Substitutions in a nanobody against dihydroneopterin aldolase

The target is dihydroneopterin aldolase from an unclassified Oceanicaulis.

Target sequence: MPKIEIELAGVHQMVSLGVYDEERARKQQVRMDITIVLRELPREDDISATANYDDVAAAAREVATSKHFDLIERMAIEVAERLKTLKHVDSVRVRIRKIPSVLECDELYASVEM

Starting nanobody, numbered sequentially along the chain: QVKLQESGGGLVQPGESLTLSCAVSVRSFSEYYLGWYRQAPGKQREMVASINIDDDPVYLDSVKGRFTVSRDNTKNTVKLQMNSLKPEDTAIYYCNANGGRGYTDEDYWGQGTQVTVSS

A model of the two together, with the target as the first chain:
């Protein structure tokens, strides 16, 4: 059964995130990778037949910047919950990536599917 | 045009109090971290207090219990109440607005106000 995915890779956003003092003193940049699976194949070549990627990005940014999140996992969950409410959306995957403040690794991320 | 203007600095005796205030002209003021940094002669600038978008503060350890940062989103101001001042608190104090709702790190600074605690 054919599926259509829309992916926004690396949506940059300055957010209020984390529990460490340095994280509580300054905003951090995150990158969001968002995958939307459409409920149906678009029957028309028209923006109303799909999930508008501008609306997807705007909704994700609105949630991610709405408050301070202690946990990157909670930010990912709340973004995914909001995106699931958008028209034409069947399922979503949200991955939020950051450079860790303390751990010596390249990236830390949380991913959620709904 | 973004402007940050500090006021309230001055010369005081040990144990006295001062209130610093900063007027911040940015769009979407409520989306910024607001903070106070200080720099003594010959030292690196250090964070004194910062307050996030949810009004949760963080403080330098040596000022905890003595200093209180607060923000007023209706007046676009951030204040630092400095109690029990010590000579080691002598520095130029800078107001800072950080982050915003943009895609890249935004960092705005005031010109600074001198705080001198005598002796």
């Amino acid at each position: 059964m054919p599926k259509i995915e829309i992916e926004l890779a690396g949506v940059h956003q300055m957010v209020s995130l984390g529990v460490y003092d340095e994280e509580r003193a300054r905003k951090q940049q995150v990158r969001m990778d968002i995958t939307i699976v459409l409920r149906e194949l678009p029957r028309e070549d028209d923006i109303s037949a799909t999930a508008n990627y501008d609306d997807v990005a705007a909704a994700a940014r609105e949630v991610a910047t709405s408050k301070h999140f202690d946990l990157i996992e909670r930010m990912a969950i709340e973004v995914a919950e909001r995106l699931k409410t958008l028209k034409h959306v069947d399922s979503v995957r949200v991955r939020i990536r950051k450079i860790p403040s303390v751990l010596e690794c390249d990236e830390l991320y949380a991913s959620v599917e709904m | 045009q973004v402007k940050l203007q500090e006021s309230g600095g001055g010369l005081v005796q040990p144990g006295e109090s001062l209130t610093l205030s900063c007027a911040v002209s940015v769009r979407s003021f409520s989306e910024y971290y607001l903070g106070w940094y200080r720099q003594a002669p010959g030292k690196q600038r250090e964070m004194v207090a910062s307050i996030n978008i949810d009004d949760d503060p963080v403080y330098l350890d040596s000022v905890k219990g003595r200093f209180t940062v607060s923000r007023d989103n209706t007046k676009n101001t951030v204040k630092l109440q400095m109690n029990s001042l010590k000579p080691e608190d002598t520095a130029i104090y800078y107001c800072n607005a950080n982050g915003g709702r943009g895609y890249t790190d935004e960092d705005y600074w005031g010109q600074g106000t001198q705080v001198t605690v005598s002796s």

All structures and binding effects described here came from computation, not from experiment.

The first candidate, I53→V + N98→H, was predicted to destabilize the complex. In the parent, the starting nanobody, I53 in CDR2 lay against target S16 and K67, while N98 in CDR3 rested on target R26 and hydrogen-bonded to the backbone of K27. The candidate could not be placed reliably on the target, so neither the shorter valine nor the bulkier histidine could be singled out.

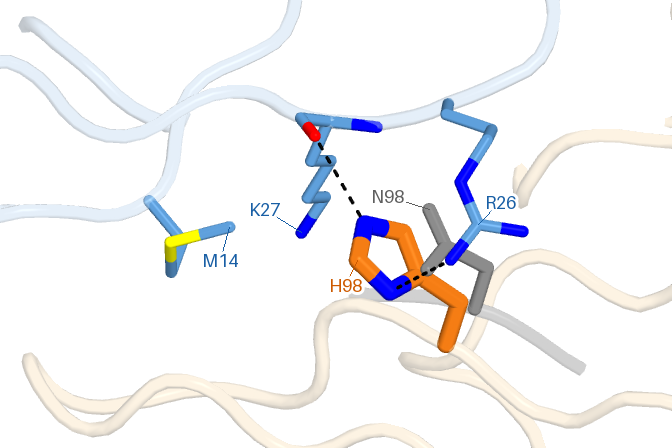
N98→H near target M14, R26 and K27, with the old side chain in gray, the new one in orange and target residues in blue. Only one of the repeated predictions is pictured each time, with dashes for its possible hydrogen bonds; the description keeps to bonds found in a majority of the models.

D54→Q in CDR2 was predicted to be tolerated, with little change either way. Like aspartate, glutamine sat against target K67 and H68 and hydrogen-bonded to the H68 backbone. The negative charge therefore seemed dispensable, despite the nearby lysine. The parent was kept.

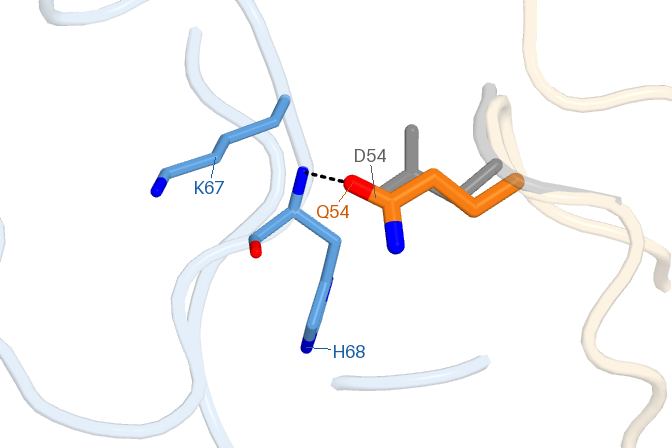
D54→Q beside target K67 and H68.

For G99→S in CDR3, the prediction was severe damage. The glycine had only grazed target K27, yet the serine candidate had no dependable binding pose. Contacts did not explain this, but glycine can adopt backbone angles that other residues disfavor, and the loop may have needed that freedom.

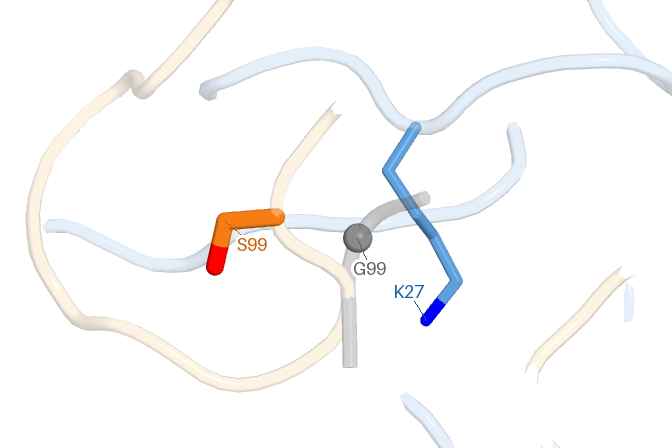
G99→S beside target K27.

Combining D54→Q + N98→Y was predicted to destabilize the complex greatly, and no credible pose emerged. Because Q54 alone had been tolerated, suspicion fell on Y98, although it was not tested separately. An aromatic ring may have been too large for the spot where asparagine met target R26 and K27.

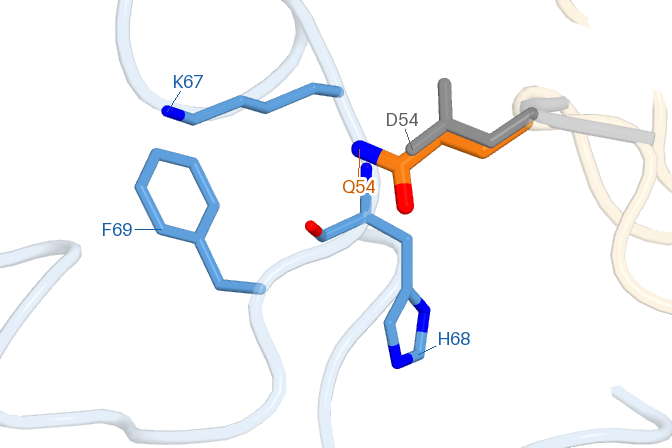
D54→Q near target K67, H68 and F69, with the candidate laid onto the earlier design's pose.

D105→Y in CDR3 was predicted to be advantageous. The aspartate had touched target M14 and formed a salt bridge with R26. Tyrosine gave up the charge pairing but lay against both residues and hydrogen-bonded to R26. Elsewhere in the binder, framework Y37 gained a hydrogen bond to target R26, and N98 gained one to the backbone of target A25. Broader packing and these added bonds plausibly outweighed the lost salt bridge. This candidate became the parent.

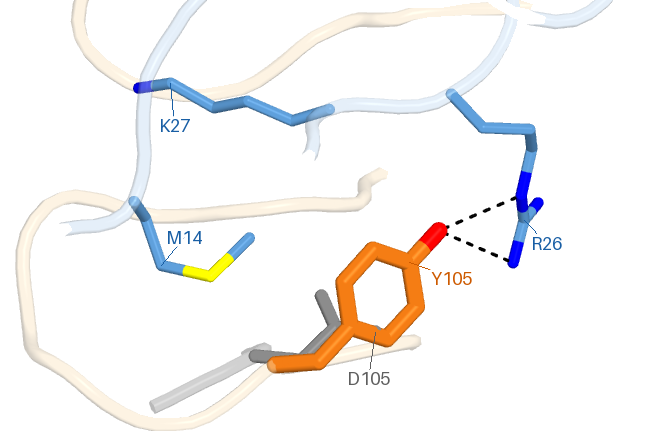
D105→Y among target M14, R26 and K27.

R101→N, also in CDR3, was predicted to stabilize the complex. In the parent, the arginine had engaged target Q13 through its own backbone. Asparagine preserved that hydrogen bond, added one to target K27 and settled against T65, although binder Y103 lost its contact with target H12. A short, neutral amide probably suited the neighborhood of a lysine better than a long, positive side chain. N101 was carried forward.

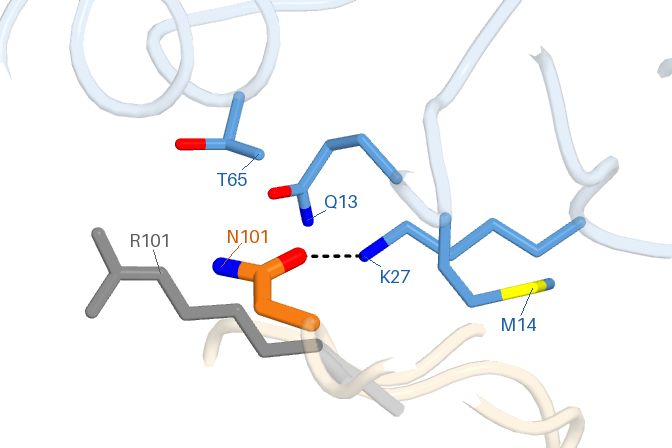
R101→N with target Q13, M14, K27 and T65.

On this parent, N98→Q was predicted to be highly damaging. Asparagine had hydrogen-bonded to the backbones of target A25 and K27. Glutamine, longer by one methylene group, kept the A25 bond and the packing on R26 but lost the K27 bond. Binder Y105 also left target K27, and the salt bridge between binder D107 and target R26 broke. In these surroundings, the extra length apparently disturbed several neighboring interactions.

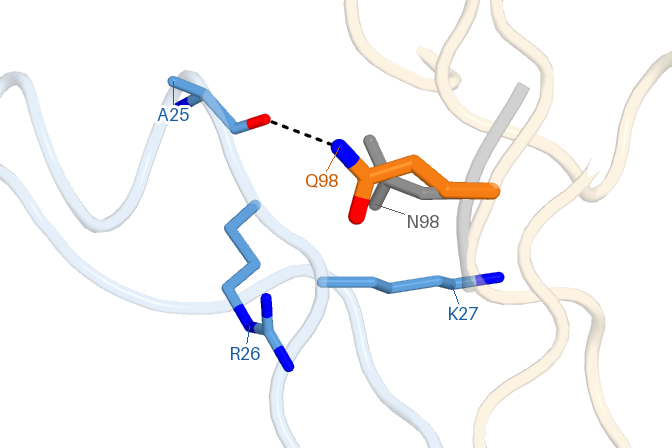
N98→Q alongside target A25, R26 and K27.

Strong destabilization was predicted for I53→H. The isoleucine had provided a nonpolar surface against target S16 and K67, and with histidine the binding pose became uncertain. A flat, polar ring may have been a poor replacement for a branched aliphatic side chain in this part of CDR2.

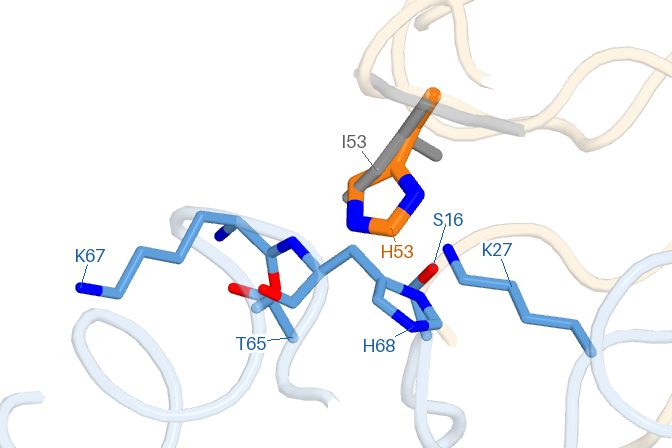
I53→H near target S16, K27, T65, K67 and H68, with the candidate superimposed on the earlier design's pose.

G100→Y in CDR3 was predicted to do severe damage. The glycine had hydrogen-bonded to target K27 through its backbone, and the tyrosine candidate yielded no trustworthy pose. Such a bond brings the main chain close to the target, which may have left little room for a side chain.

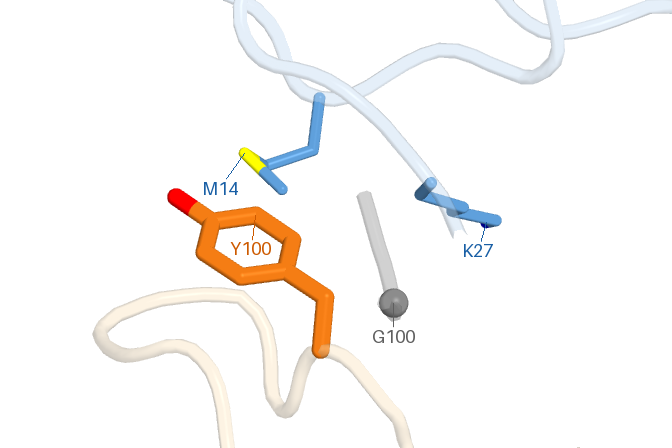
G100→Y near target M14 and K27.

The pair N52→T + G99→E was predicted to destabilize the complex sharply. In the parent, N52 in CDR2 hydrogen-bonded to target H68, while G99 only brushed target M14 and K27. With no reliable pose, the two effects could not be separated, though the result was consistent with the earlier sensitivity of G99.

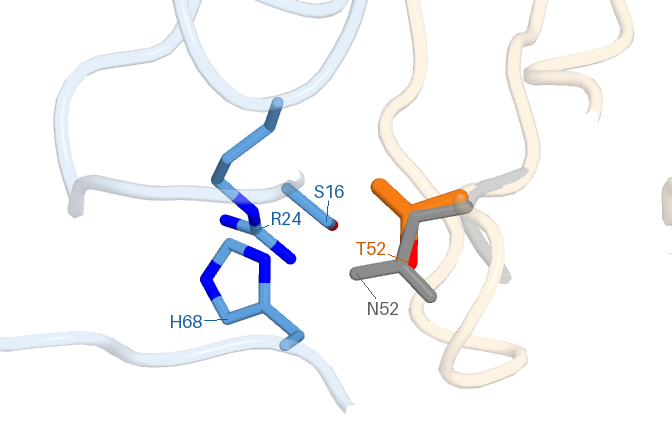
N52→T near target S16, R24 and H68, with the candidate laid onto the earlier design's pose.

N98→Q + Y105→D was predicted to be advantageous. This time Q98 lay against target R26 and K27 and held the hydrogen bond to the K27 backbone, giving up the one to A25. The restored D105 traded tyrosine's wider packing for a salt bridge with R26 while still touching M14. Binder G102 gained a backbone hydrogen bond to target Q13, and binder Y103 returned to target H12. In CDR2, N52 lost its bond to target H68 and D54 its packing there.

Glutamine at 98 had thus been strongly damaging with Y105, yet formed part of a predicted gain with D105. The two positions appeared coupled, perhaps because both worked on target R26 and K27, where the smaller aspartate left room for the longer amide. This candidate became the parent, carrying Q98 and N101.

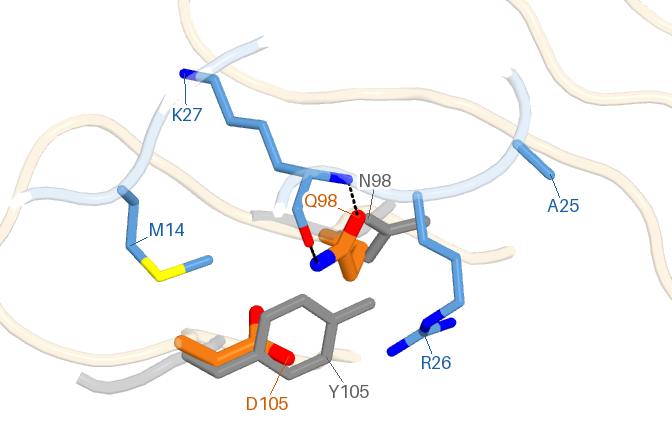
N98→Q + Y105→D with target M14, A25, R26 and K27.

In CDR1, Y33→N was predicted to be very damaging. Tyrosine had hydrogen-bonded to target S16 and spread over S16, A25, R26 and K27. The asparagine candidate could not be positioned with confidence. A small polar side chain probably could not supply the nonpolar surface that had covered this stretch.

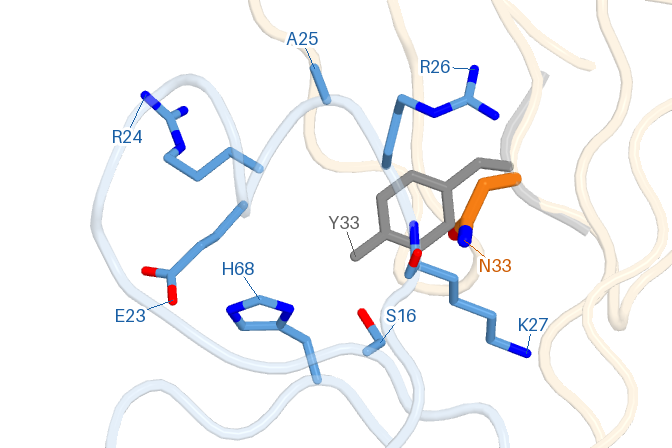
Y33→N near target S16, E23 to K27 and H68, with the candidate overlaid on the earlier design's pose.

V58→R in CDR2 was predicted to destabilize the complex. Valine had nestled against target D21, R24 and A25. Arginine kept only the contact with R24, placing one positive charge close to another, and binder P57 lost its backbone hydrogen bond to that residue. No salt bridge formed with target D21, so repulsion and reduced packing were the likely costs.

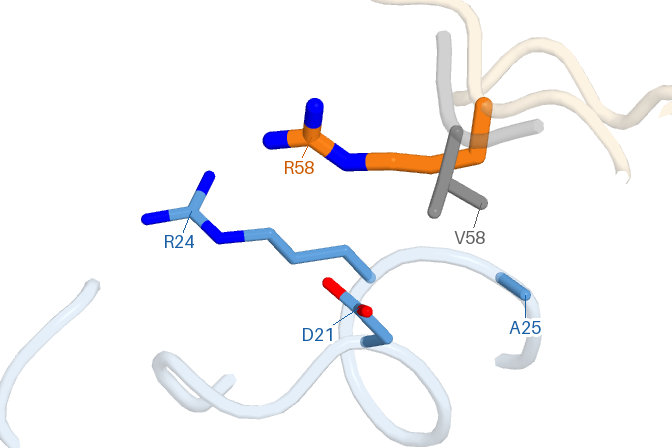
V58→R facing target D21, R24 and A25.

With G100→D, heavy damage was predicted. The aspartate touched target M14 and formed a salt bridge with K27 in place of glycine's backbone bond, and binder N96 gained a hydrogen bond to target R26. However, binder E31 lost its backbone bond to target K27, Y33 came away from target S16, and Y37 lost its bond to target R26. Binder D61 also ended up near the like-charged target D21. An attractive local charge pair seemed to have come at the price of shifting the wider interface.

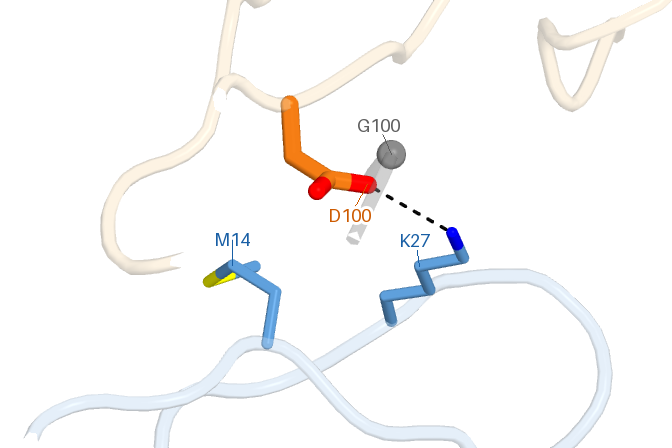
G100→D beside target M14 and K27.

Y33→I + Y103→Q was predicted to stabilize the complex. I33 kept the packing on target A25, R26 and K27 but no longer reached S16, suggesting that nonpolar coverage mattered more than tyrosine's hydroxyl. Q103 in CDR3, like the tyrosine before it, lay against target H12 and R61 and bonded through its backbone to Q29. Binder S50 lost its hydrogen bond to the target A25 backbone, I53 its contact with target S16, and P57 its backbone bond to target R24. These contacts did not account for the gain, and neither substitution could be credited alone. Both were carried forward.

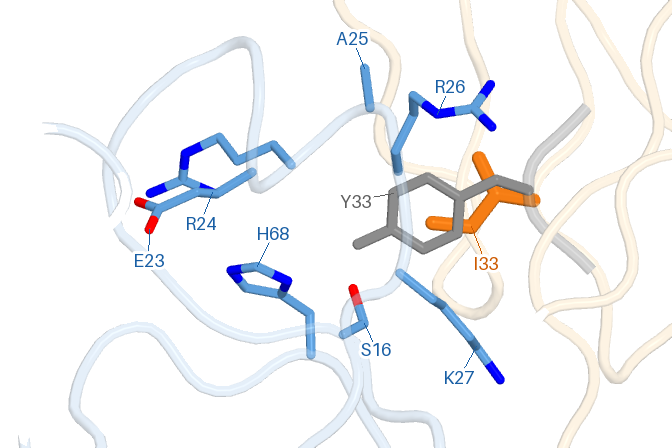
Y33→I with target S16, E23 to K27 and H68.

G100→F was predicted to be strongly destabilizing. The ring lay against target Q13, R61 and T65, but the backbone bond to K27 disappeared. Binder M47, N96 and Q98 made new contacts with target A25 or R26, while E31 lost its bond to target K27 and I33 left target A25 and R26. As with aspartate, a side chain here appeared to rearrange the interface, and the new contacts did not compensate.

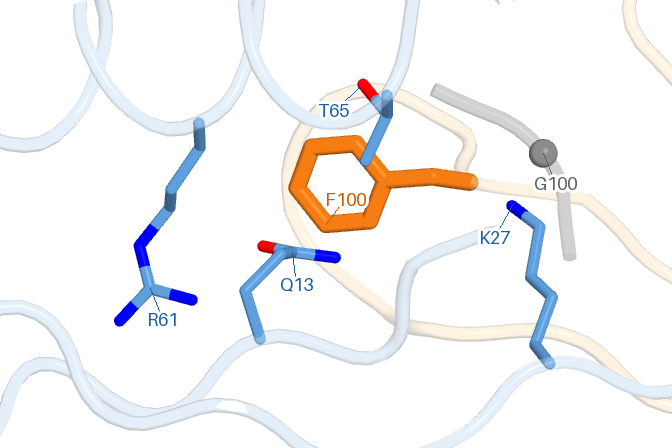
G100→F near target Q13, K27, R61 and T65, with the old binder laid onto the new pose.

The best design overall was the parent carrying Y33→I + N98→Q + R101→N + Y103→Q, with D105 back as it began. Its interface was modelled with confidence, and it was predicted to bind far better than the starting nanobody.

Final sequence: QVKLQESGGGLVQPGESLTLSCAVSVRSFSEYILGWYRQAPGKQREMVASINIDDDPVYLDSVKGRFTVSRDNTKNTVKLQMNSLKPEDTAIYYCNAQGGNGQTDEDYWGQGTQVTVSS

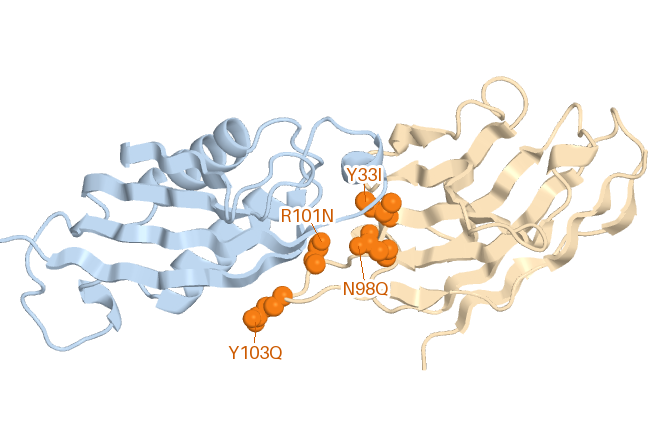
The final complex, with the target in pale blue, the binder in pale orange and side chains that differ from the start as orange spheres.

The predictions favored a binder centered on target R26 and K27. R26 was held by acidic D105 and D107 and by a hydrogen bond from Y37. K27 was met by the backbones of E31 and G100 and by neutral amides at 98 and 101, while a sizeable hydrophobic side chain at 33 covered target A25 to K27. The CDR3 backbone from 101 to 103 bonded to target Q13, M14 and Q29. In CDR2, the favored design kept aliphatic I53 against target K67 and V58 against target D21 and R24, while either aspartate or glutamine at 54 could reach the target H68 backbone.

The predictions argued against replacing G99 or G100, even to gain a salt bridge, and against asparagine at 33, histidine at 53 or a positive charge at 58 beside target R24. Rings at 98 were disfavored too, though seen only in combinations. Positions 98 and 105 were best chosen together, with glutamine at 98 favored alongside aspartate at 105 but not alongside tyrosine.